# A nanobody against the C-terminal surface of Peptidase M15A

The surface covered by this nanobody lay mostly at the C-terminal end of the bacterial Peptidase M15A, where a short acidic helix led through a proline-containing loop into a strand bearing two tryptophans. Every structure and binding outcome described here came from prediction, and none was measured.

Target sequence: MSLIEYKLKSAWPKSRYPNISFDEWACSHSGRCVVDKDFLDRLQALRTKLGFPLIITSGYRSETHPVEAKKKKLGAHTTGKAVDIKISGAKAWELLMSCSEFGFTGIGLKQTGDMDSRFIHLDTMTEGEGFPRPWVWTY

Starting nanobody: QVQLVESGGGLVQPGGSLRLSCAASRSLSGIAYTGWYRQAPGKERESVASHRVGGSPKYADSVKGRFTISRDNAKNTVYLQMNSLKPEDTAVYYCTTAEENSPPASWGQGTQVTVSS

Co-folded model of the target and the binder:
Amino acid sequence: MSLIEYKLKSAWPKSRYPNISFDEWACSHSGRCVVDKDFLDRLQALRTKLGFPLIITSGYRSETHPVEAKKKKLGAHTTGKAVDIKISGAKAWELLMSCSEFGFTGIGLKQTGDMDSRFIHLDTMTEGEGFPRPWVWTY
Amino acid sequence: QVQLVESGGGLVQPGGSLRLSCAASRSLSGIAYTGWYRQAPGKERESVASHRVGGSPKYADSVKGRFTISRDNAKNTVYLQMNSLKPEDTAVYYCTTAEENSPPASWGQGTQVTVSS
Repeated sequence: MSLIEYKLKSAWPKSRYPNISFDEWACSHSGRCVVDKDFLDRLQALRTKLGFPLIITSGYRSETHPVEAKKKKLGAHTTGKAVDIKISGAKAWELLMSCSEFGFTGIGLKQTGDMDSRFIHLDTMTEGEGFPRPWVWTY
Repeated sequence: QVQLVESGGGLVQPGGSLRLSCAASRSLSGIAYTGWYRQAPGKERESVASHRVGGSPKYADSVKGRFTISRDNAKNTVYLQMNSLKPEDTAVYYCTTAEENSPPASWGQGTQVTVSS
């Protein structure tokens, strides 16, 4: 069983995830913070390998999050197995060259438009969960 | 966004056949992936059949030789031919499609298949 909900910010396992905070991971709409341990361990490992900060713009999303509530089927962020990272340029290239080593098989690219809106989505969803993987797409 | 409607489910005796259909709201010409999944009561959803353009169809071991995935681009429809049905095939069946370079598509509402004597 890999899912854990942290109901208090003070319970966040800072020693396990020194580069990922409760505030970054929690759903921006509901404030709930649900972690898939395997996923977040892989994300921390990727961050450690890259050696530069990953600016997380979305981690866990509850099913009430406006983006998720419009969908007929809930998206990968509701499982705790997806992350959106604000990133572009050379750092985005380094991230992409490294991420498959850590099992990230869902890759969504937003690399057009305003620099502040550019991001890469990473997830570890599977075909058994209804997500074709490996898969790369653009926004 | 592609909308998907599954149909063709029903009650059938063991050994019988059904063909499930999945009607897409847009042309299938841009679709790079088609898949069928099922979920029985109290069980996790599982992949049954899938096909990526340019590759061979893939099937779960439990249905190999009995089920066939196909598509008809002129009718914008994906099919699952199910032969030699068994009680353990009883489930709600879902289809999904994905365009290359797009987020994976959502699922349809599903169609019930019940295999019982």

Residues were numbered sequentially along each chain, without an antibody numbering scheme. Each candidate was made from the best design so far, called the parent sequence, and compared with it.

## The CDRs around the target's Trp135 and Glu127

The first candidate, A32H in CDR1, was a poorer predicted binder. The nanobody's Ala32 had rested against the target's Trp135, and with histidine there the complex could not be modelled reliably. An imidazole may have been too large or too polar for a spot where a methyl group met the tryptophan.

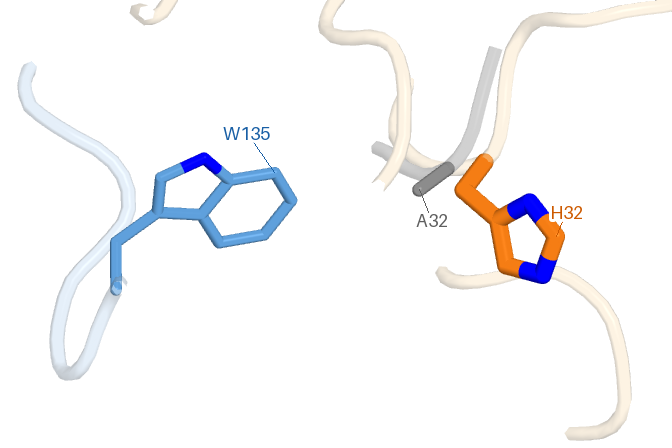
A32H beside the target's Trp135, with the old side chain in gray, the new one in orange and the target in blue. These views use one predicted model apiece and draw its polar contacts as dashes; a bond that most other predictions lack is treated as absent in the text.

Combining V53S in CDR2 with E100V and P103D in CDR3 was predicted to impair binding. The nanobody's Val53 had made no steady contact and Glu100 had only grazed the target's Trp135, but Pro103 had lain against the target's Trp137. Putting a carboxylate beside that aromatic ring was a plausible cause, although the candidate's placement was uncertain and no replacement was tested alone.

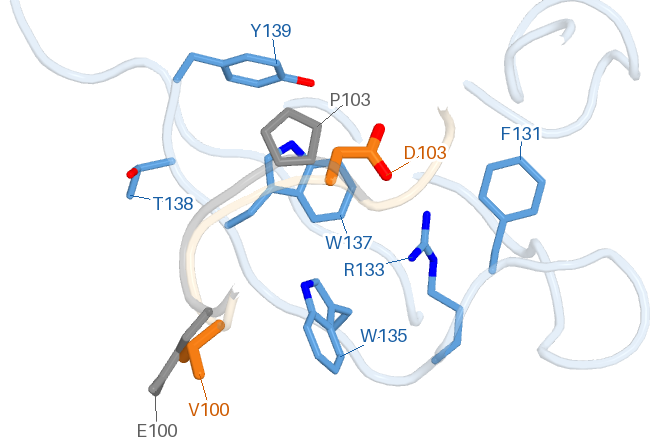
P103D and E100V with target residues including Arg133, Trp135 and Trp137.

With S106R in CDR3, predicted affinity was lower. The serine had made only glancing contact with the target's Lys73, and no dependable structure emerged for the arginine. A long cationic side chain near that lysine may have brought repulsion.

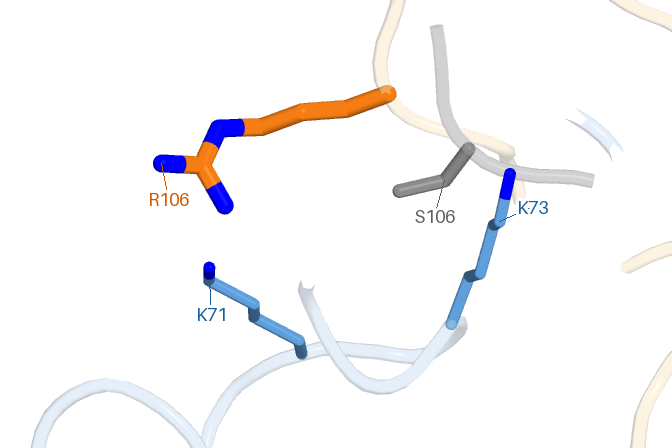
S106R with the target's Lys71 and Lys73.

R52F in CDR2 was predicted to destabilize the complex. The nanobody's Arg52 had formed a salt bridge with the target's Glu127 and a hydrogen bond to the backbone of its Arg133. A phenyl ring could supply neither, which may explain why no convincing binding mode was found.

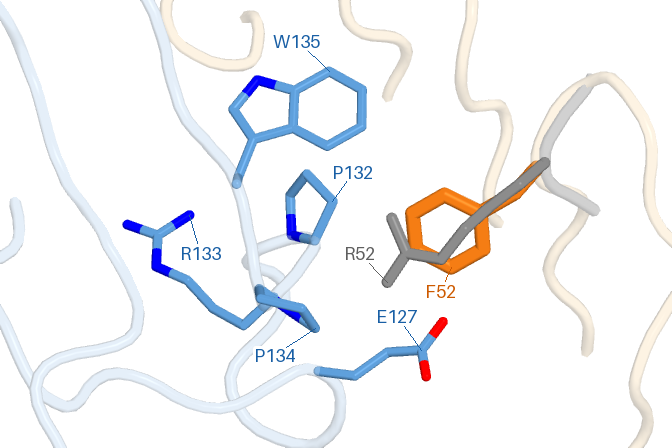
R52F with the target's Glu127 and Pro132 through Trp135.

The candidate carrying Y33R, S50M and S102Q, one in each CDR, was a far poorer predicted binder. The nanobody's Tyr33 had spanned the target's Glu127, Pro132 and Trp135, touching helix, loop and strand at once. Its Ser50 had brushed Glu127, and the backbone of its Ser102 had hydrogen-bonded to Trp135. Losing the central aromatic ring seemed the likeliest problem, but with three replacements and no trustworthy model this remained a guess.

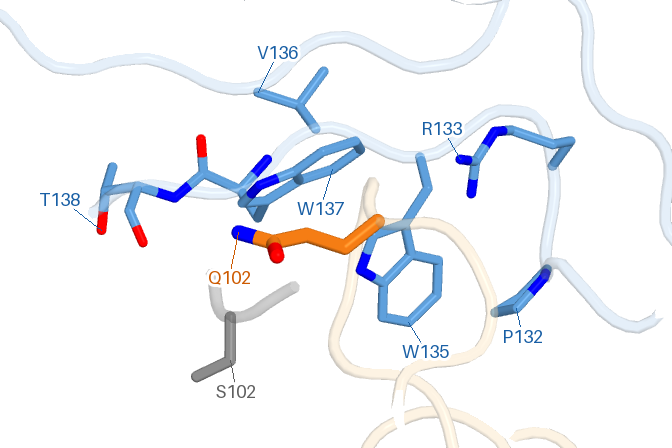
S102Q, laid onto the parent sequence's pose, with the target's Pro132, Arg133 and Trp135 through Thr138.

On its own, S50G was predicted to weaken binding. The serine's marginal contact with the target's Glu127 did not explain this, and the glycine candidate could not be placed with confidence. Added backbone flexibility was one possibility. The starting nanobody remained the parent sequence.

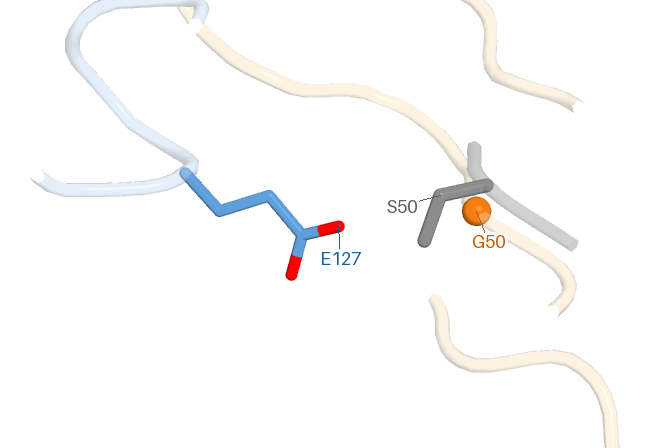
S50G with the target's Glu127.

Y33W in CDR1, together with S102E and P104Y in CDR3, was predicted to improve binding. The nanobody's Trp33 kept the tyrosine's contacts with the target's Glu127, Pro132 and Trp135 and added a hydrogen bond to Glu127, an indole offering both a broad face and an NH donor. In CDR3, Glu102 retained the backbone hydrogen bond to Trp135, while Tyr104 met the target's Phe131 where the proline had met Pro132.

The nanobody also shifted on the target. Its Ala98 moved from Trp135 to Pro132, and its Asn101 came against Trp137 and now bonded to the Thr138 backbone through its side chain instead of its main chain. No single replacement could be credited, and all three entered the parent sequence.

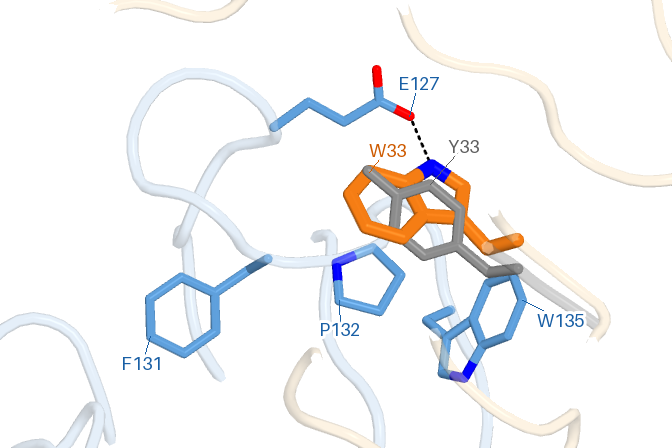
Y33W with the target's Glu127, Phe131, Pro132 and Trp135.

## CDR3 along the target's terminal strand

Predicted affinity was much lower when A32F, S50M and N101D were made together. In the parent sequence, Ala32 had touched the target's Trp135, Ser50 had hydrogen-bonded to its Glu127, and Asn101 had sat against its Trp137 while bonding to both the backbone and side chain of Thr138. The candidate had no well-defined orientation. Aspartate lacked the amide donor of asparagine, and the other two replacements added bulk, so any of them could have contributed.

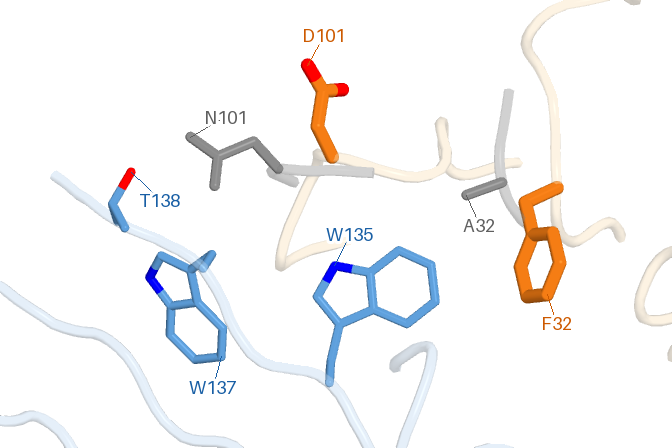
N101D and A32F with the target's Trp135, Trp137 and Thr138.

The single CDR3 replacement E100T gave a poorer predicted binder. Threonine preserved the glutamate's backbone hydrogen bond to the target's Trp135, but neighbouring Asn101 lost its contact with the target's Trp137. A β-branched side chain may have altered the loop's shape enough to displace that neighbour.

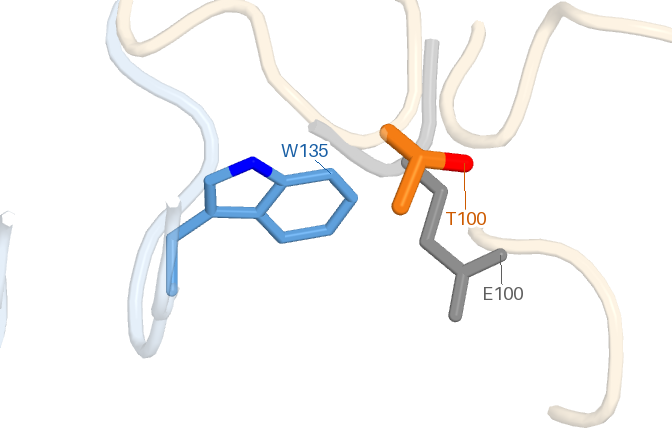
E100T with the target's Trp135.

The reversion W33Y, joined by K58N in CDR2 and N101S in CDR3, was predicted to weaken binding greatly. It removed the indole that had hydrogen-bonded to the target's Glu127 and the amide that had engaged its Trp137 and Thr138, whereas the nanobody's Lys58 had only skimmed Glu127. No reliable complex was obtained. Tyrosine had been tolerated at position 33 in the starting nanobody, which cast some suspicion on N101S without isolating it.

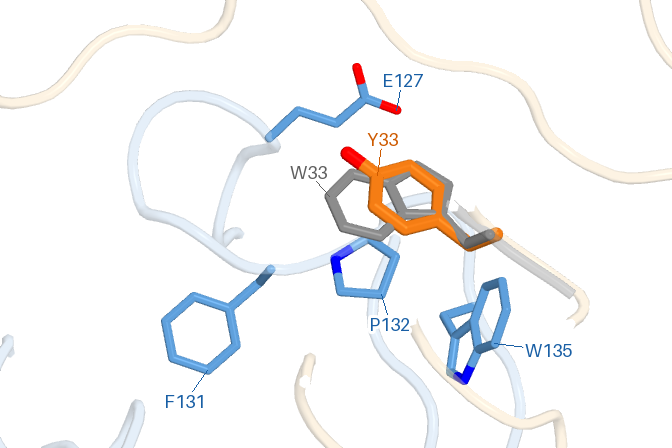
W33Y with the target's Glu127, Phe131, Pro132 and Trp135.

## CDR2 facing the target's Glu127

S50H was predicted to stabilize the complex and was carried forward. The serine's hydrogen bond to the target's Glu127 gave way to a histidine lying against that residue. Elsewhere the nanobody's Trp33 reached the target's Phe131, and its framework Tyr37 lost its packing against Glu127. A polar ring may have suited this acidic neighbour by covering more of it than serine or glycine could. Methionine, also larger, had appeared only in unfavorable combinations.

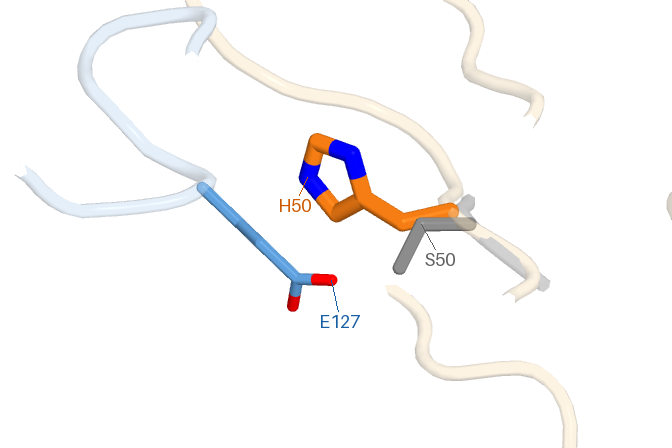
S50H with the target's Glu127.

R52K left predicted affinity about the same. By this stage the nanobody's Arg52 lay against the target's Pro134 and Trp135. Lysine gave up Pro134, kept Trp135, and made a salt bridge to Glu127 and a hydrogen bond to the Arg133 backbone. The cost of desolvating these groups, along with the lost contact, may have offset the gains, and the parent sequence kept arginine.

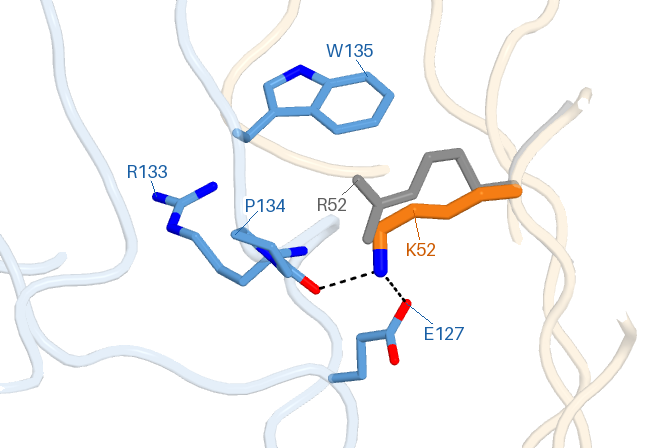
R52K with the target's Glu127, Arg133, Pro134 and Trp135.

## The target's loop from Gly130 to Pro134

Predicted affinity was higher with A105L in CDR3. Alanine had scarcely reached the target's Lys73, Gly130 and Pro132, whereas leucine settled onto Gly130, Phe131 and Pro132. Covering this nonpolar stretch was the probable benefit, although other contacts moved too. The nanobody's framework Tyr37 and Ser47 gained hydrogen bonds to the target's Glu127, while its Trp33 lost a hydrogen bond and its Lys58 a salt bridge to that residue. Trp33 also exchanged contact with the target's Phe131 for Arg133. Leu105 joined the parent sequence.

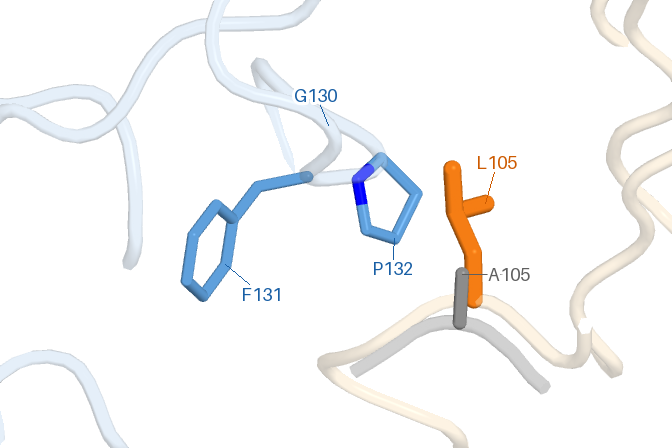
A105L with the target's Gly130, Phe131 and Pro132.

Three adjacent CDR3 replacements, P103V, Y104V and L105N, were predicted to impair binding severely. The nanobody's Pro103 had leaned on the target's Trp137 and hydrogen-bonded through its own backbone to Arg133. Its Tyr104 by now hardly met the target, grazing only Pro132, while its Leu105 had covered Gly130 through Pro132. The new contacts could not be established, but losing proline's rigidity and setting an amide on a nonpolar patch were both plausible costs.

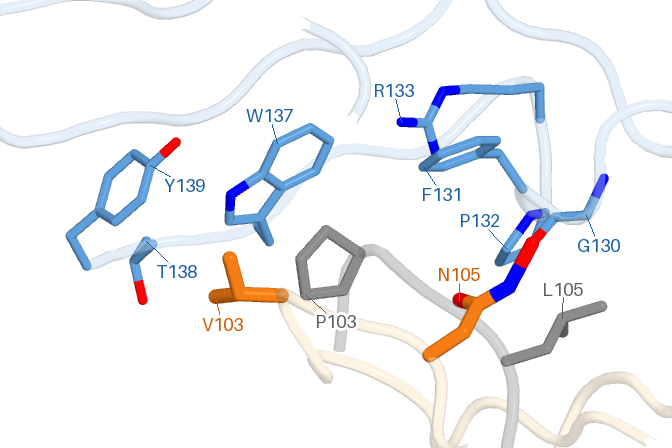
P103V and L105N with target residues including Gly130 through Arg133 and Trp137.

When R52K was tried in the parent sequence carrying Leu105, predicted binding was essentially unchanged. Lysine kept the arginine's contact with the target's Trp135 and added a hydrogen bond to the Arg133 backbone. Meanwhile the nanobody's Tyr37 and Ser47 lost their new hydrogen bonds to the target's Glu127, Tyr37 rested against it instead, and Trp33 lost contact with Arg133. These changes apparently balanced, and arginine stayed.

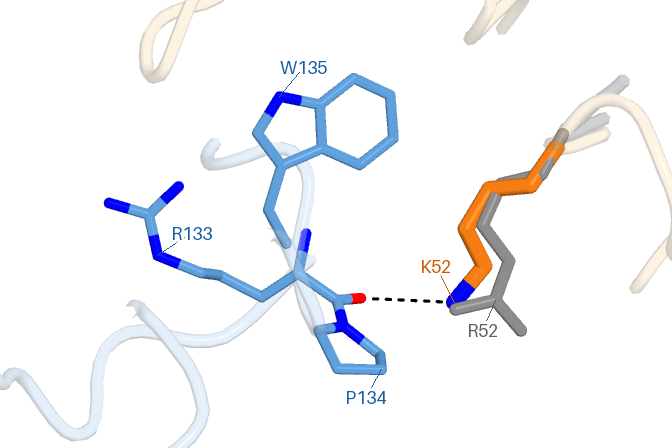
R52K with the target's Arg133, Pro134 and Trp135.

## The interface as a whole

The best design carried Y33W, S50H, S102E, P104Y and A105L. It was a far better predicted binder than the starting nanobody, and its interface was modelled with confidence.

Final nanobody: QVQLVESGGGLVQPGGSLRLSCAASRSLSGIAWTGWYRQAPGKERESVAHHRVGGSPKYADSVKGRFTISRDNAKNTVYLQMNSLKPEDTAVYYCTTAEENEPYLSWGQGTQVTVSS

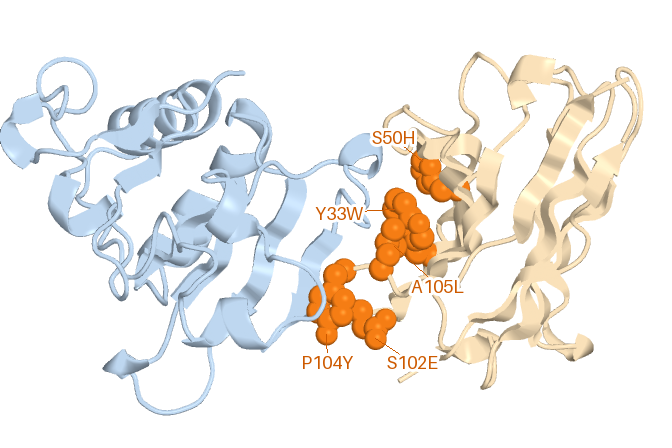
The whole final complex, with the target in pale blue, the nanobody in pale orange and side chains that differ from the start as orange spheres.

The predictions favored a large aromatic at nanobody position 33, where tryptophan bridged the target's Glu127, Pro132, Arg133 and Trp135, though it was never tested alone. They favored polar partners around Glu127, which in the final model formed hydrogen bonds with the nanobody's Tyr37, Ser47 and His50. At position 105 they preferred a hydrophobic side chain long enough to cover the target's Gly130, Phe131 and Pro132. At position 52 a long basic residue served, arginine and lysine about equally.

Along the target's strand, the favored CDR3 kept Asn101 and Pro103 against Trp137, with Asn101 also bonding to Thr138. Its Glu100 and Glu102 held Trp135 through their backbones, suggesting that loop shape mattered there.

The predictions disfavored histidine in place of the nanobody's small Ala32, glycine at 50, phenylalanine at 52, threonine at 100 and arginine at 106. Less certainly, because the evidence came from combined replacements, they argued against methionine at 50 and against giving up the aromatic at 33, Asn101 or Pro103.